# Editing a minibinder against Luteitalea 6-phosphogluconolactonase

A phenylalanine near the C-terminus of Luteitalea 6-phosphogluconolactonase is the landmark of this site, on a helix close to the enzyme's N-terminal strand. The 68-residue starting binder meets it with a helix and lays its own first strand alongside the target's.

Target sequence: MARGALIRLASTPESVAAAAASEVLAVLEAAMAWRGEAHLALSGGRTPAALHRVLASLPFDGWSHVHVWFGDERMVAPAHADSNYRMARETLLSAVPVPEPQVHRWETELGPGEAASRYDAALRDLATRQERSAPAFDLLLLGMGADAHTASLFPGSPLLADAADGVDRAAPFATAVEVPTLNTWRLTVTPATIRAARTVFVLVVGGDKHAALRRVLGASPDPLEAPATLLHDVPGDLAWYVDRAALFGKPG

Starting binder: DDFELFTFFIDDKTGKITAKFKRKHRGKVKVIEMDLSPAKNIDGQLKLMEKVVEELEEELEEEERRRR

Predicted structure:
Amino acid sequence: MARGALIRLASTPESVAAAAASEVLAVLEAAMAWRGEAHLALSGGRTPAALHRVLASLPFDGWSHVHVWFGDERMVAPAHADSNYRMARETLLSAVPVPEPQVHRWETELGPGEAASRYDAALRDLATRQERSAPAFDLLLLGMGADAHTASLFPGSPLLADAADGVDRAAPFATAVEVPTLNTWRLTVTPATIRAARTVFVLVVGGDKHAALRRVLGASPDPLEAPATLLHDVPGDLAWYVDRAALFGKPG
Amino acid sequence: DDFELFTFFIDDKTGKITAKFKRKHRGKVKVIEMDLSPAKNIDGQLKLMEKVVEELEEELEEEERRRR
């Protein structure tokens, strides 16, 4: 069972999005009050899109102090329908006054190697400014697939094998990965970046996620088989935002 | 908007689950501590959690019927 994890259950996908959105703003407000700015990392998918629309509708005057990052990205143009950046722009960033230099988009047009290298450098610069060994998002939003992947860390990924003994400080914070089952490249933050986050919210909606969620919450999960189990090692705060179908399943 | 939110906290030292229920506008908070010992696996634990959710929802529906 996940250590110190919170499971927040709402009755519908809309209620999951609404509950999470209120807590996103609370985390951002606390970060700004404490540190003068907030670093928010977004994810793709339908549930994050719903959350974005709720955020855009809520009163919040701190957007000028928010830096927006992305936990992962598809290797497509920024205007492509599959881009996490495009979705975030359409559902949130066009409606709230986040300054453009504070929106940290993966530069996918440069190809996977260069895009990942530049994002890693930006995250390394963040860590230096924070006086930390790893960059700390104040809030990292993640989803989880039916295969228990999170960000673009899929089952079998070499990124899920812990670095031997944990003494290697050269590990990247962002990388490009080839996803053989999808025959495509993805850009992703690494486990080092995920573990450094101050708060993680995981949005899991729908009955098709039940088997994966049950497995991740189980007593002896293996990250290589169920990648989201790596989240049990996050020393910061972790909360799961789920609907009834995801948590309890739908027999029948 | 008015939504039902259940919060489960899982103590990793004891395996006990604390469940809290809150409606946004009614302020009702109920805290239940559950012992996971009878549930030998995750499926049993989820079944216990679901039973708590159902019981609290029935209790609130009964309360609303009495107000009418």

All structures here are modeled, so every effect on binding is a prediction rather than a measurement.

## Design 1: L36M + M49R

The binder's helix residue M49 rests against target F248, while L36, in strand 3, has no lasting contact. Predicted affinity falls sharply, and no reliable pose emerges. Burying a charge beside F248 is a plausible cause, though L36M may contribute.

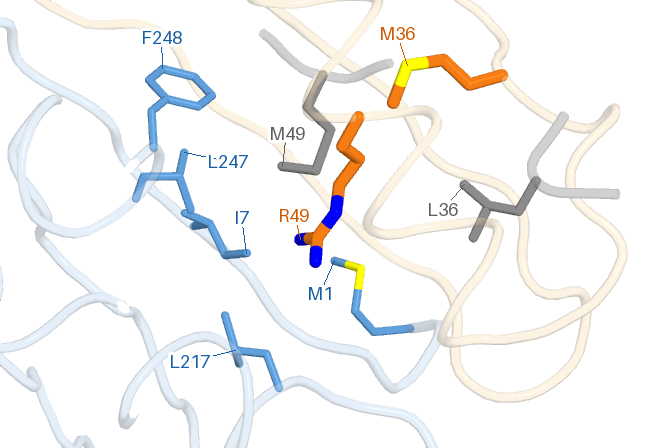
M49R and L36M near target L217, L247 and F248, with old side chains gray, new ones orange and target residues blue. Throughout, dashed lines are the polar contacts of just the one model drawn; only those that persist from model to model count as bonds in the text.

## Design 2: L5D + E50W

In the starting binder, L5 lies against target R8, and E50 against F248. Computed binding goes down. D5 forms a salt bridge with R8 and W50 reaches target K250, but the binder shifts and loses its backbone hydrogen bonds to target I7 and L9. The altered strand pairing probably outweighs the gains.

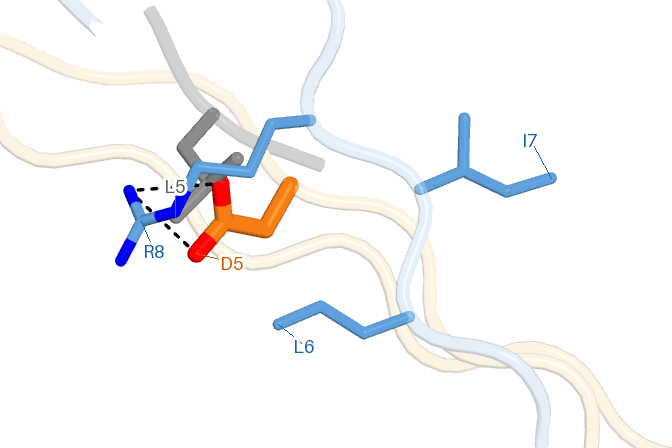
L5D beside target L6, I7 and R8, with the old binder overlaid on the new pose.

## Design 3: F6Y + F9Y

Both edits add a hydroxyl to strand 1, where F6 contacts target L9 and F9 covers target G4 and L6. Predicted affinity is essentially unchanged. The tyrosines keep the same partners, suggesting room for the hydroxyls. The start remains the running best.

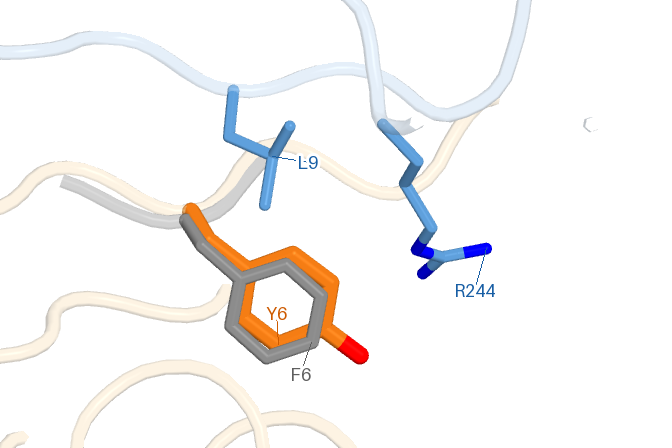
F6Y with target L9 and R244.

## Design 4: F6Y + S37G + P38A

F6Y returns opposite target L9, joined by edits to S37 and P38, which lack steady contacts where strand 3 becomes a loop. Predicted affinity rises greatly, making this the running best.

Y6 keeps L9, binder D12 gains target G4, and contacts with target M1 disappear. These changes do not clearly explain the gain. Given design 3, a more flexible turn may be helping, but no edit is isolated.

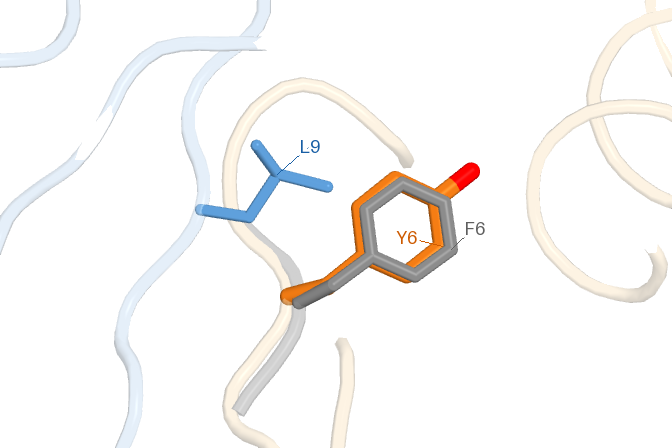
F6Y next to target L9.

## Design 5: E4S + F8P + F9R

On the new running best, E4 grazes target L9 to S11, F8 pairs with the backbone of I7 and touches L9, and F9 covers G4 to L6. Computed binding drops steeply. The pose moves, and none of the new residues holds a contact. Proline has no backbone NH to donate, so it likely disrupts the pairing.

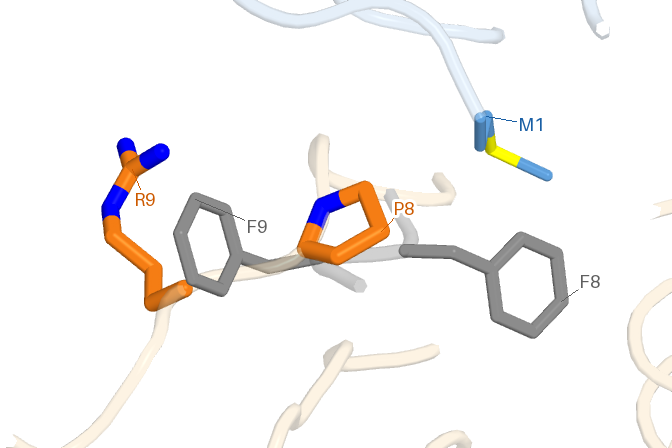
F9R and F8P with target M1, the old binder superimposed on the new pose.

## Design 6: Y6K + L60V

Binder Y6 meets target L9 through both packing and a backbone hydrogen bond, while helix residue L60 has no steady partner. The pair is predicted to weaken binding severely. K6 loses L9, and binder F9 and D12 also lose contacts. Removing the ring may matter, as may the smaller valine's effect on the fold.

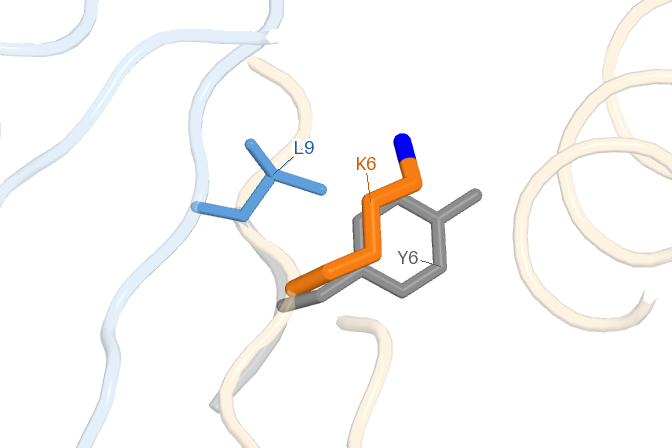
Y6K beside target L9.

## Design 7: L5Y + D12H

Binder L5 touches target R8 and A19, and loop residue D12 lies along R3 and G4. Computed binding holds about level, so neither edit is kept. Y5 adds a hydrogen bond to target E23, and H12 one to the backbone of A2. Such bonds may merely replace bonds to water.

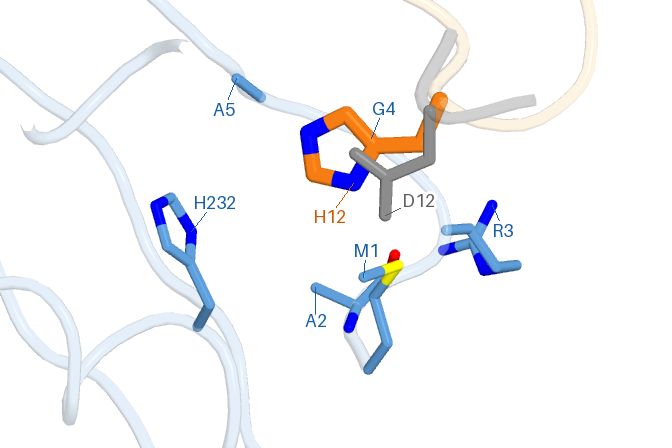
D12H among target A2, R3 and G4.

## Design 8: F8D + V31I

Binder F8 pairs with target I7 and leans on L9, whereas V31, in strand 3, has no stable contact. Predicted affinity is far lower. D8 makes a salt bridge to target R8 in a shifted pose that loses the Y6 backbone bond to L9. As in design 2, an ion pair seems a poor trade for the original alignment.

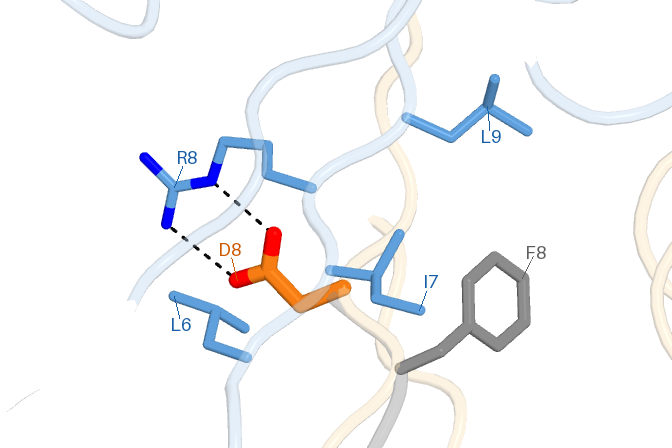
F8D along target L6, I7, R8 and L9.

## Design 9: F8K + K30R

Lysine now replaces F8 opposite target I7 and L9, with a conservative swap at K30, a strand 3 residue without steady contacts. Computed binding goes down heavily. K8 holds nothing, and the displaced binder again loses its backbone bond to L9. With both charges faring badly, the missing ring is the likelier cause.

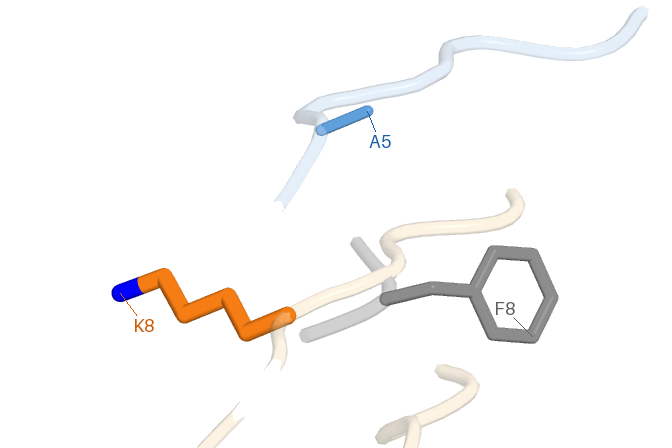
F8K with target A5, the old binder laid over the new pose.

## Design 10: L5Q + D12L + V53E

Binder L5 contacts target R8 and A19, D12 contacts R3 and G4, and helix residue V53 sits against F248. Predicted affinity falls a long way. L12 preserves the loop contacts, but Q5 only brushes the target. E53 leaves F248 for a salt bridge with target R244, which binder E57 loses. Reduced nonpolar packing is the probable cost.

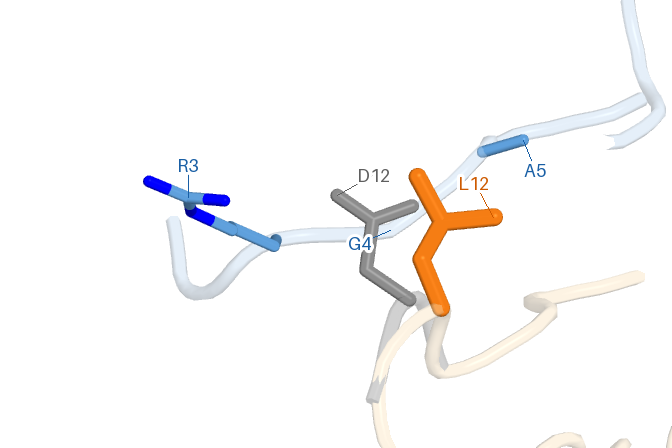
D12L beside target R3, G4 and A5.

## Design 11: T7M + F8I

Binder T7 lies against target L6 and R8, next to F8 with its contacts to I7 and L9. These edits are predicted to weaken binding greatly. The pose shifts, leaving both new residues skimming L6 and I7. Hydrophobicity alone may not suffice at position 8, although T7M could share the blame.

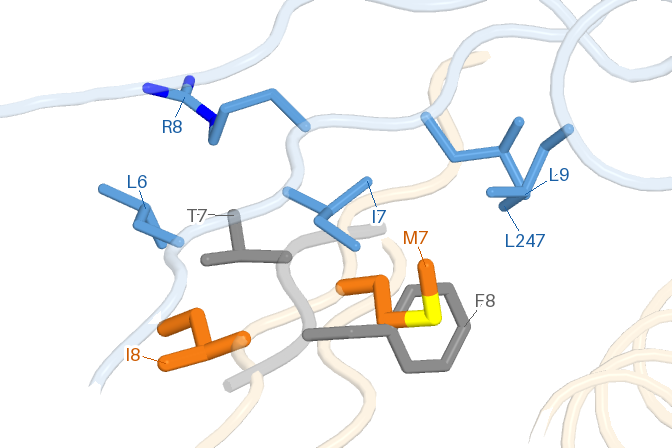
T7M and F8I with target L6 to L9 and L247.

## Design 12: L5Y + I10L

Binder L5 touches target R8 and A19, while I10 pairs with the backbone of A5 and touches I7. Predicted affinity barely moves, and design 4 stays the running best. L10 reproduces the isoleucine's contacts and Y5 adds target A10, so both positions appear to have some latitude.

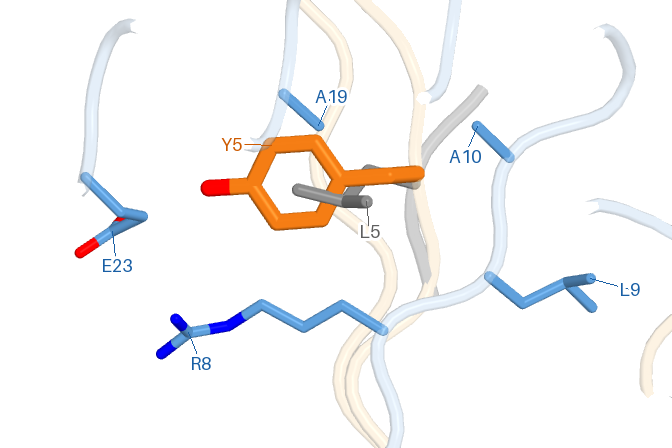
L5Y near target R8, A10, A19 and E23.

## Design 13: L5I + Y6K + E50K

Here binder L5 meets target R8 and A19, Y6 meets L9, and E50 touches F248 while forming a salt bridge with K250. Computed binding is about the same, and the edits are dropped.

I5 retains the leucine's partners and adds L9, K6 keeps the backbone bond, and K50 keeps F248 without the salt bridge. Lysine can therefore fit at position 6. Perhaps I5 compensates here, or L60V is the liability in design 6.

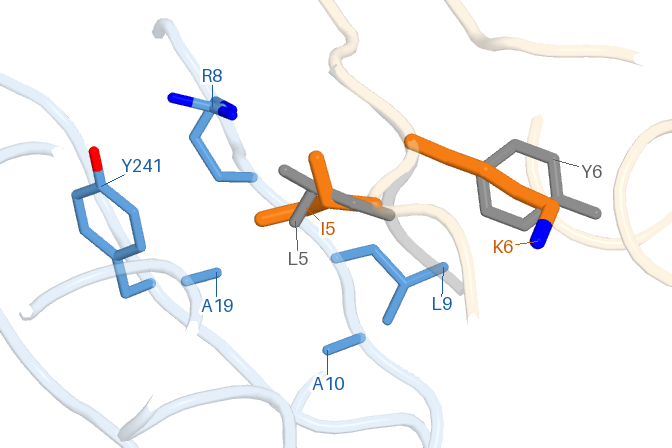
L5I and Y6K with target R8, L9 and A19.

## Design 14: Y6D + I42Q

Binder Y6 lies on target L9, and I42, early in the helix, nestles against R214, L217 and G218. Predicted affinity is much lower, with no dependable pose. Making two separate packing positions polar probably removes too much support, but their shares are unknown.

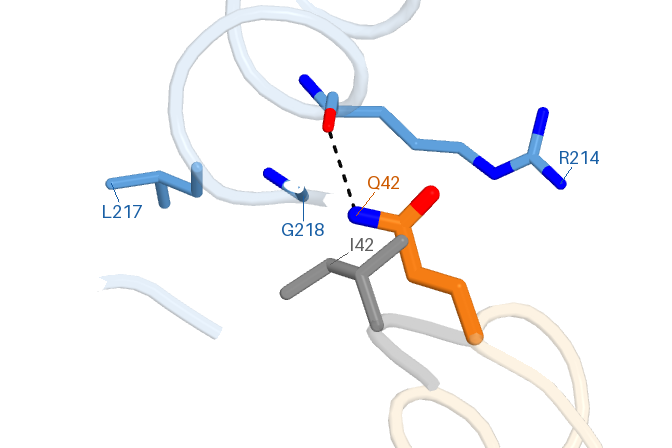
I42Q with target R214, L217 and G218.

## Design 15: D1E + Y6T

The binder's terminal D1 has no persistent contact, while Y6 pairs with target L9. Computed binding goes down sharply. T6 loses L9 and only grazes I7. Since D1E is conservative and still makes no steady contact, the short, branched threonine is the stronger suspect.

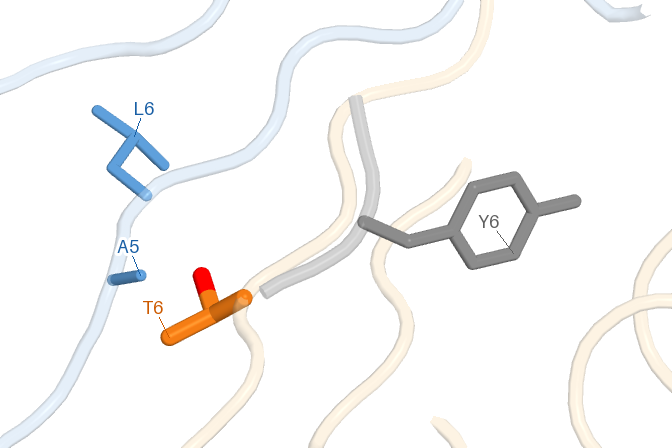
Y6T near target A5 and L6, with the old binder overlaid on the new pose.

## Design 16: F3Y + L60I

Neither F3, in strand 1, nor L60, in the helix, steadily touches the target in the running best. Together the edits are predicted to strengthen binding, and both are carried forward. The new residues also lack steady contacts, so the interface offers no explanation. An effect on the binder's own fold is possible.

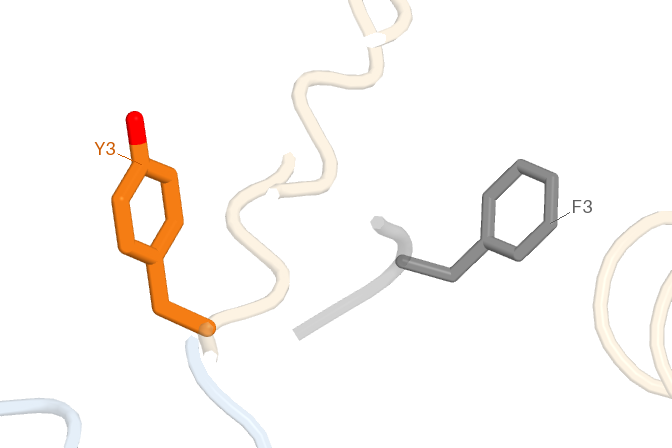
F3Y with the old binder superimposed on the new pose and no target residue close enough to draw.

## Design 17: Y6R + E50K + E54G

In design 16, Y6 contacts target L9, E50 contacts F248, and E54 has no regular partner. Predicted affinity falls. R6 and K50 keep those contacts, leaving the loss unexplained at the interface. Glycine at 54 may destabilize the helix.

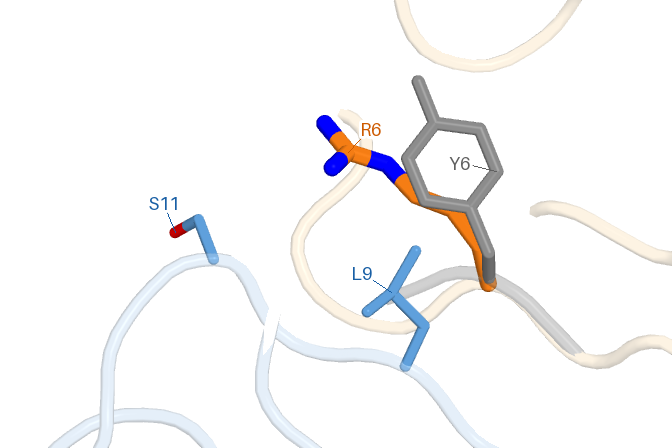
Y6R beside target L9 and S11.

## The final design: F3Y + F6Y + S37G + P38A + L60I

Design 16 is the overall best, with a confidently modeled interface and much higher predicted affinity than the start.

Final binder: DDYELYTFFIDDKTGKITAKFKRKHRGKVKVIEMDLGAAKNIDGQLKLMEKVVEELEEEIEEEERRRR

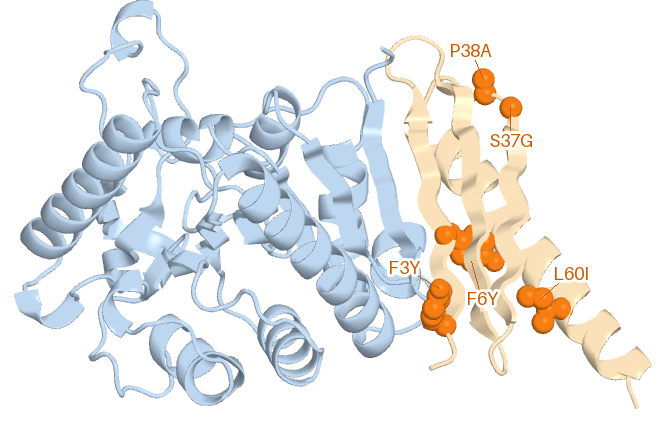
The whole final complex, with the target pale blue, the binder pale orange and side chains that differ from the start as orange spheres.

## What this target wants

The predictions favor a paired strand, with binder positions 6, 8, 10 and 12 making backbone hydrogen bonds to target L9, I7, A5 and R3. They favor phenylalanine at 8, although every replacement comes with other edits. An aromatic ring is the safest choice at 6, where lysine depends on context. Position 5 accepts leucine, isoleucine or tyrosine, and 10 accepts isoleucine or leucine.

On the helix, the favored arrangement is nonpolar: I42 against target L217, L46 against L247, and M49 and V53 against F248. Binder D43 and E57 flank these with salt bridges to target R214 and R244.

The predictions argue against proline in the paired strand, charges at 8, 49 or 53, small polar residues at 6, and trading packing or strand alignment for a salt bridge. They also support exploring residues outside the interface, since both improved designs include such edits.